Mutating a nanobody against a Sphingomonas DUF3168 protein

The target was a DUF3168 domain-containing protein from Sphingomonas: MTDLTGAVQRALFAALSPVGGLPPVYSEVPIGANDLPEYPFTLLGDDQVTEVGGKDASIEEHTVAIHVIYQSTTKLTVRAAQDLVKGALHLQPITAAGAKLSNPTFQSGNLVLMDDGATYVGTQNFKLFAQPAG

The starting nanobody, numbered sequentially along its chain, was: QVKLQESGGGLVQPGESLTLSCAVSVRSFRSLDLGWYRQAPGKQREMVASISFIRITKYLDSVKGRFTVSRDNTKNTVKLQMNSLKPEDTAIYYCNAARSDFDGREEYWGQGTQVTVSS

Backbone model:
């Protein structure tokens, strides 16, 4: 069977990477000098998957978290980045070889200041359906 | 299902060091917030050190500069390096993992490992 989780991740990466004003997109936290994150960045988070096909169990519902992470900034800057993520994904077509993907729909979001008092994490959750292209 | 298993506890003299390790069985370790808690007899459980999924650390004031928390996302482990141990550090140490999802925050706990610093 097609790797639908990989296809979803590739499609999200392709949709977000070219967005001007958005920090660089990664699938893992970018670690730089002194074993510290390289701020700011956009992170492809958890992908929660549920099969939704009856006799054809090739259809999956994916709920994916997208994080924007900034240090030493304002809430306004982080919310602007979240607006860019939503604009790029909500009801917009995304593609990856080997999969048929629905347009993602925005589900929820938040913005949290971490316990260090300096790092903002904006999180948005999107839902989409995926199935093999063949 | 998430399973946590601590190791590395024991009996030591004041001023010595110990390394606690916690192995975490889970599908998505990289998304977890991880921490170490301790509980001495007759006291409430307290946070000692934490490290978030984006590697932000926090420490109990009394252990700052002596304890260091770290995570290894390839081995699915979180460690607590405890230096310059004092009798006051005697407690059962618990590994904690937490994940926020769409329905809230889920927490998981290990069984604990005893650390005893003789007086």

All structures and binding effects described here were computed rather than measured.

The first mutant was Arg30His + Asp101Gln. In the binder's CDR1, Arg30 had formed a salt bridge with target Glu28 and hydrogen-bonded to the backbone of target Ser27, while Asp101 in CDR3 had no stable contact. Predicted affinity was greatly raised, and this became the current lead. The new residues only grazed the target, but binder Arg27 and Lys58 gained salt bridges to target Asp46 and Asp115, respectively, and binder Arg99 settled against Asp46. Removing a negative charge near an acidic surface may have helped, though neither mutation was tested alone.

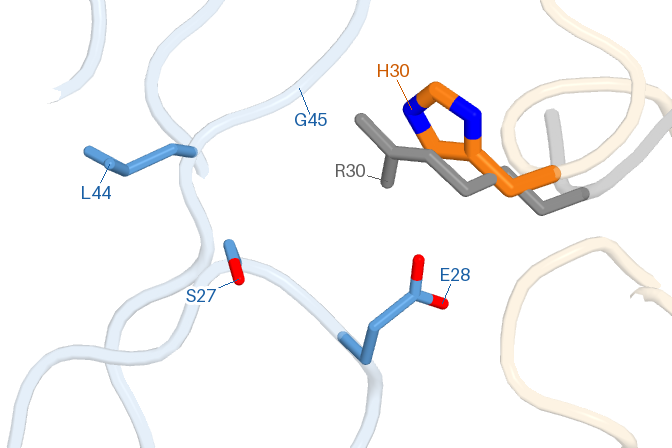
Arg30His near target Ser27 and Glu28, with the old side chain gray, the new one orange and target residues blue. Here and below, any dashes link polar atoms that lie close in one sampled model; the discussion ignores those that don't recur across predictions.

Arg55Tyr changed a CDR2 residue that had rested on target Ile31. With it introduced, predicted affinity rose, and the mutation was kept. Tyrosine contacted both Val29 and Ile31 of the target, and its ring probably suited these hydrophobic loop residues better than a charged side chain did.

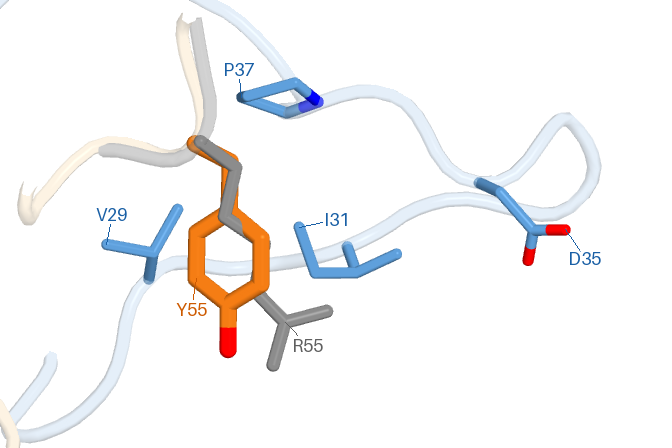
Arg55Tyr beside target Val29 and Ile31.

Arg27Asn + Lys58His replaced the binder's salt-bridge partners for target Asp46 and Asp115; Arg27 had also lain against target Gln48. The computed call was far worse than the current lead. Neither replacement held a contact, suggesting that at least one of these charge pairs mattered greatly.

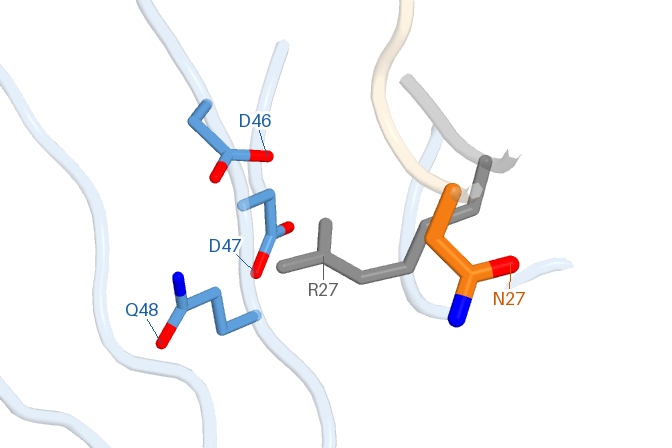
Arg27Asn with target Asp46, Asp47 and Gln48.

Ile56Gln + Gln101Asn altered an isoleucine lying against target Met114 and Thr119 and a glutamine with no lasting contact. The predicted effect on affinity was detrimental. Gln56 kept Met114 but lost Thr119, Asn101 brushed target Gln48, and binder Glu106 came close to target Asp46. Poorer packing or repulsion between the two acids could have been responsible.

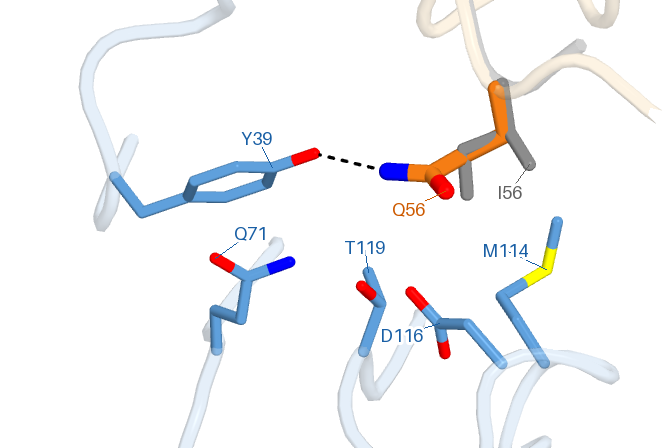
Ile56Gln among target Met114, Asp116 and Thr119.

Next came Arg99Asn, at a CDR3 residue that had formed a salt bridge with target Asp46. Relative to the current lead, modelled affinity was lowered. Asparagine hydrogen-bonded to Asp46, but binder Arg27 lost its own bridge to that residue. New contacts from binder Ile56 and Gln101 apparently could not replace the charge pairing.

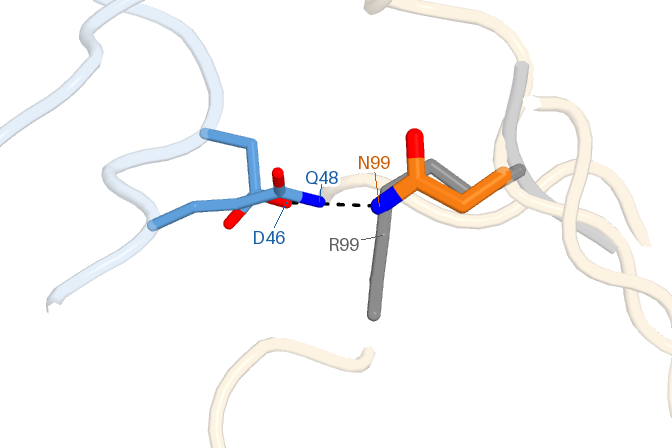
Arg99Asn near target Asp46 and Gln48.

Arg99Gly changed the same partner of target Asp46. With glycine there, predicted affinity fell sharply. The position no longer engaged the target, and glycine may also have loosened the loop. Both substitutions pointed to the value of a long, positively charged side chain here.

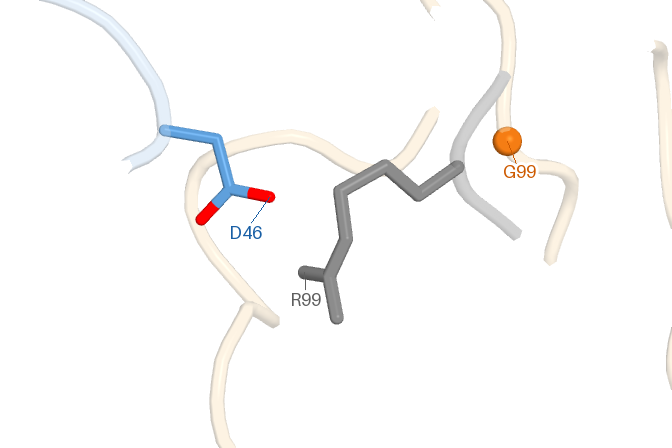
Arg99Gly beside target Asp46.

In Ser28Thr + Ser31Gly + Phe53Leu, binder Ser28 had hydrogen-bonded to target Asp46, Ser31 had leaned on that same residue, and Phe53 had covered target Leu43 and His67. The prediction came out far worse. The mutant could not be placed reliably on the target, so no contacts were available to explain the loss or single out a mutation.

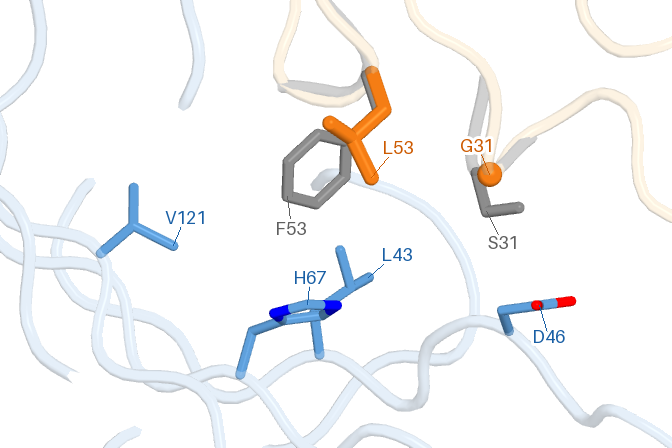
Phe53Leu and Ser31Gly overlaid on the current lead's pose, with target Leu43, Asp46 and His67.

Phe53His + Ile54Leu changed that phenylalanine and its neighbor, which had touched target Val29 and Ile69. The expected effect on affinity was strongly detrimental. Again the binding position was uncertain. Both mutants lacking Phe53 had fared badly, hinting that its large nonpolar ring was important against the target's strands, although each carried other mutations.

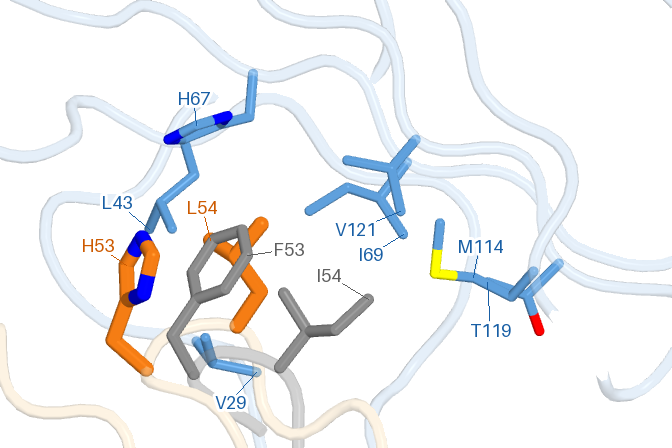
Phe53His and Ile54Leu with target Val29, Leu43, His67 and Ile69.

His30Lys + Ile56Val + Thr57Lys followed. His30 had only skimmed target Glu28, Gly45 and Asp46, Ile56 had sat on target Met114 and Thr119, and Thr57 had no regular partner. Predicted affinity was raised, and all three mutations joined the current lead. Lys30 restored the salt bridge to target Glu28 and the hydrogen bond to the backbone of target Ser27. Val56 kept the isoleucine's contacts and added target Asp116, while Lys57 made no stable contact. The restored bridge was a plausible source of the gain, implying that the first mutant may have improved despite losing Arg30.

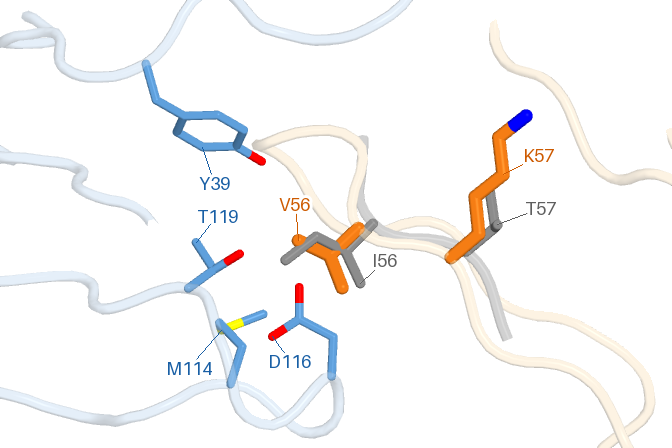
Ile56Val and Thr57Lys near target Met114, Asp116 and Thr119.

Ser31Lys + Val56Lys replaced the serine against target Asp46 and the valine against target Met114, Asp116 and Thr119. With both introduced, computed affinity fell steeply. Lys31 hydrogen-bonded to the target backbone at Leu44 and Gly45, and Lys56 formed a salt bridge with Asp116 but left Thr119. Meanwhile binder Arg27 and Ser28 lost their bonds to Asp46. The added positive charges seemed to cost more in existing contacts than they returned.

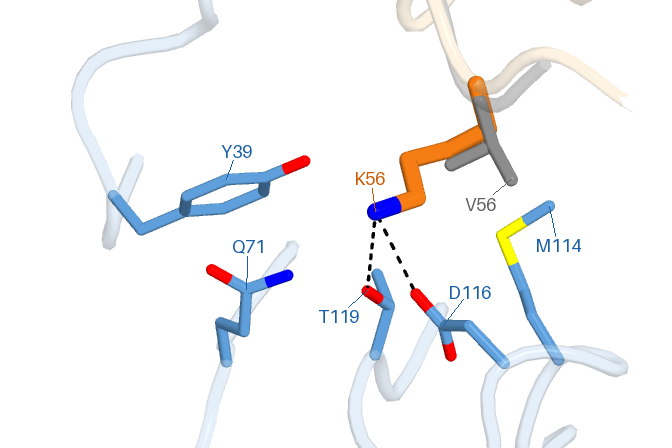
Val56Lys with target Met114, Asp116 and Thr119.

Phe102Trp enlarged a CDR3 ring that had rested on target Asn125. The computed call was no real difference, and phenylalanine stayed. Tryptophan also reached target Thr63, and binder Gln101 gained a hydrogen bond to target Asp46. The contacts did not explain why these additions brought no benefit.

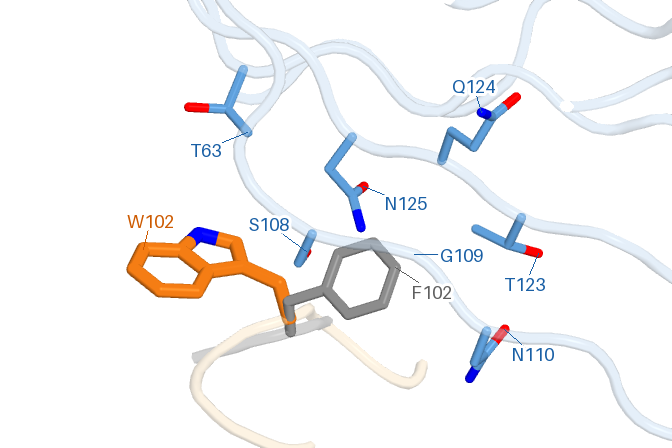
Phe102Trp near target Thr63 and Asn125.

In Ile54Leu + Val56Thr + Asp103Ser, Ile54 had fitted against target Ile69 and Val121, Val56 against target Met114, Asp116 and Thr119, and Asp103 had no persistent contact. The predicted effect was severely detrimental. Leu54 traded Val121 for Met114, Thr56 scarcely reached Met114, and Ser103 found no partner. Binder Phe102 picked up target Asn110, but binder Lys30 lost its bridge to target Glu28. Altered shape and added polarity in CDR2 may have unsettled the wider interface.

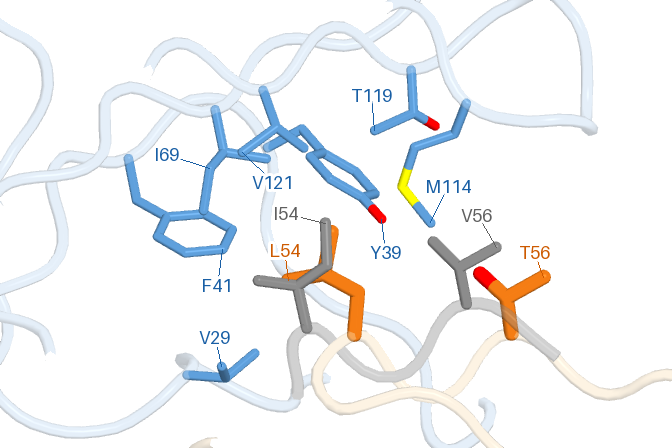
Ile54Leu and Val56Thr among target Ile69, Met114, Thr119 and Val121.

Ser31Tyr + Phe102Val changed the residues touching target Asp46 and Asn125, respectively. Against the current lead, expected affinity was lowered. Tyr31 lay on target Gly45 and Asp46 and hydrogen-bonded to the Gly45 backbone, while Val102 met target Gly109 and Asn110 instead of Asn125. Either extra bulk in CDR1 or the missing ring in CDR3 could have caused the decline.

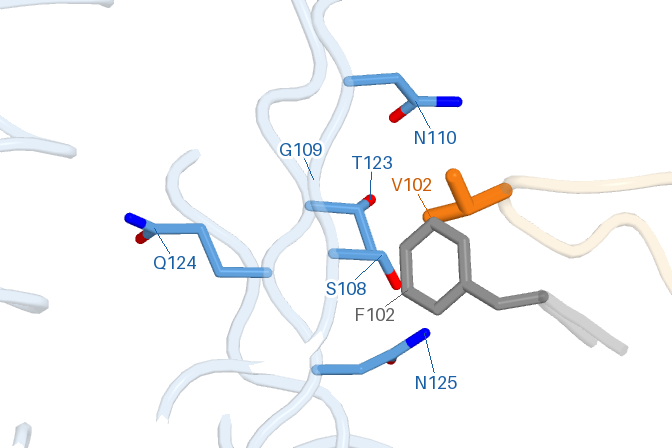
Phe102Val with target Gly109, Asn110 and Asn125.

Ser31Asp changed only the serine resting on target Asp46. With it in place, predicted affinity fell a long way. Asp31 contacted target Gly45, Asp46 and His67, hydrogen-bonding to the latter two, but set its negative charge beside that of Asp46. Binder Arg27 and Ser28 lost their bonds to Asp46, and binder Lys30 gave up its bridge to target Glu28 for contacts with target Leu44 and Gly45. Repulsion and the broken salt bridges probably outweighed the new hydrogen bonds.

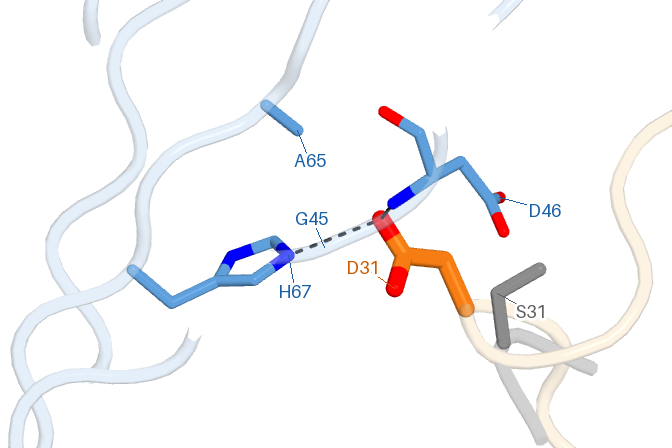
Ser31Asp beside target Gly45, Asp46 and His67.

Ser28Leu + Asp103Ala replaced a serine hydrogen-bonded to target Asp46 and an aspartate without a stable partner. The modelled result was far worse. Leu28 touched Asp46 but had no hydroxyl to offer, and Ala103 stayed unengaged. Binder Ser31 switched from packing to hydrogen bonding with Asp46, and binder Arg27 lost its salt bridge. A bulky nonpolar group likely disturbed the polar cluster around this acid.

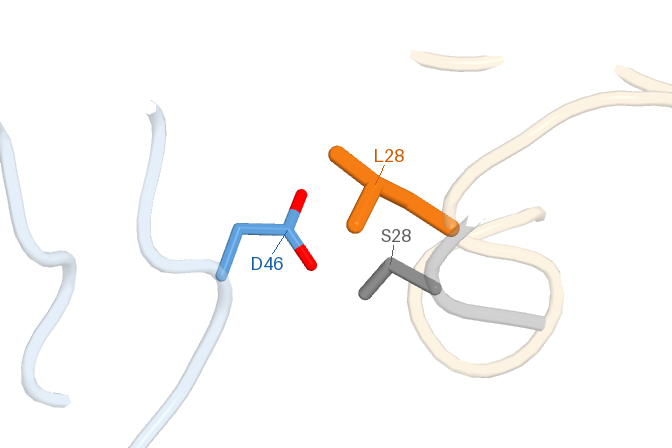
Ser28Leu next to target Asp46.

Gln101Gly removed a side chain that had lightly touched target Asp46 and Gln48. Essentially no effect on affinity was expected, and the current lead stood. Glycine held no contact, so glutamine seemed to contribute little. Any benefit from the earlier Asp101Gln more likely came from removing the acid.

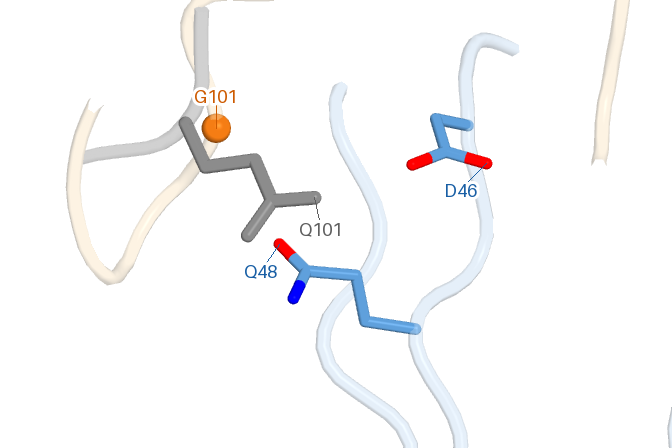
Gln101Gly near target Asp46 and Gln48.

The best design overall carried Arg30Lys + Arg55Tyr + Ile56Val + Thr57Lys + Asp101Gln. It had a confidently modelled interface and was predicted to bind far better than the starting nanobody. Its sequence was: QVKLQESGGGLVQPGESLTLSCAVSVRSFKSLDLGWYRQAPGKQREMVASISFIYVKKYLDSVKGRFTVSRDNTKNTVKLQMNSLKPEDTAIYYCNAARSQFDGREEYWGQGTQVTVSS

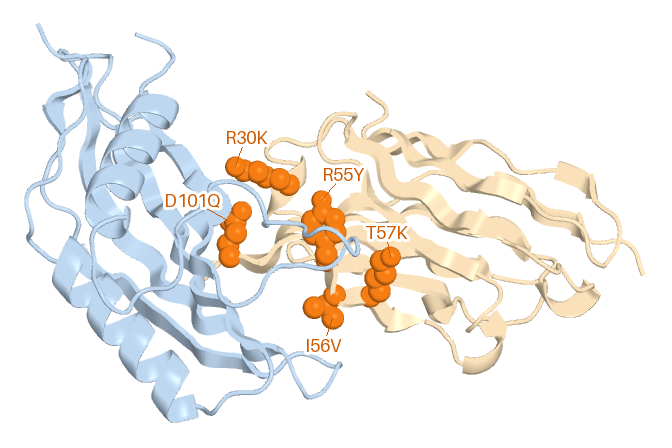
The final complex, with the target pale blue, the binder pale orange and side chains that differ from the start as orange spheres.

The predictions favored a binder that met the target's acidic residues with well-placed positive charges: Arg27 and Arg99 for target Asp46, Lys30 for target Glu28, and Lys58 for target Asp115. Asp46 appeared central, and its surroundings were best served by small serines at binder positions 28 and 31. In CDR2, the favored side chains were aromatic or branched and nonpolar: Phe53 on target Leu43 and His67, Ile54 on target Ile69 and Val121, Tyr55 on target Val29 and Ile31, and valine or isoleucine at position 56 on target Met114 and Thr119. Binder position 102 accepted phenylalanine or tryptophan against target Asn125, and position 101 accepted glutamine or glycine.

Single mutations gave the clearest support for choosing Tyr55, keeping Arg99 and avoiding an acid at binder position 31. With less certainty, because the mutations came in groups, the predictions also disfavored bulk at binder positions 28 and 31, polar residues at 56, and replacement of Phe53 or Ile54. Extra contacts did not pay when they came at the expense of the salt bridges to target Asp46.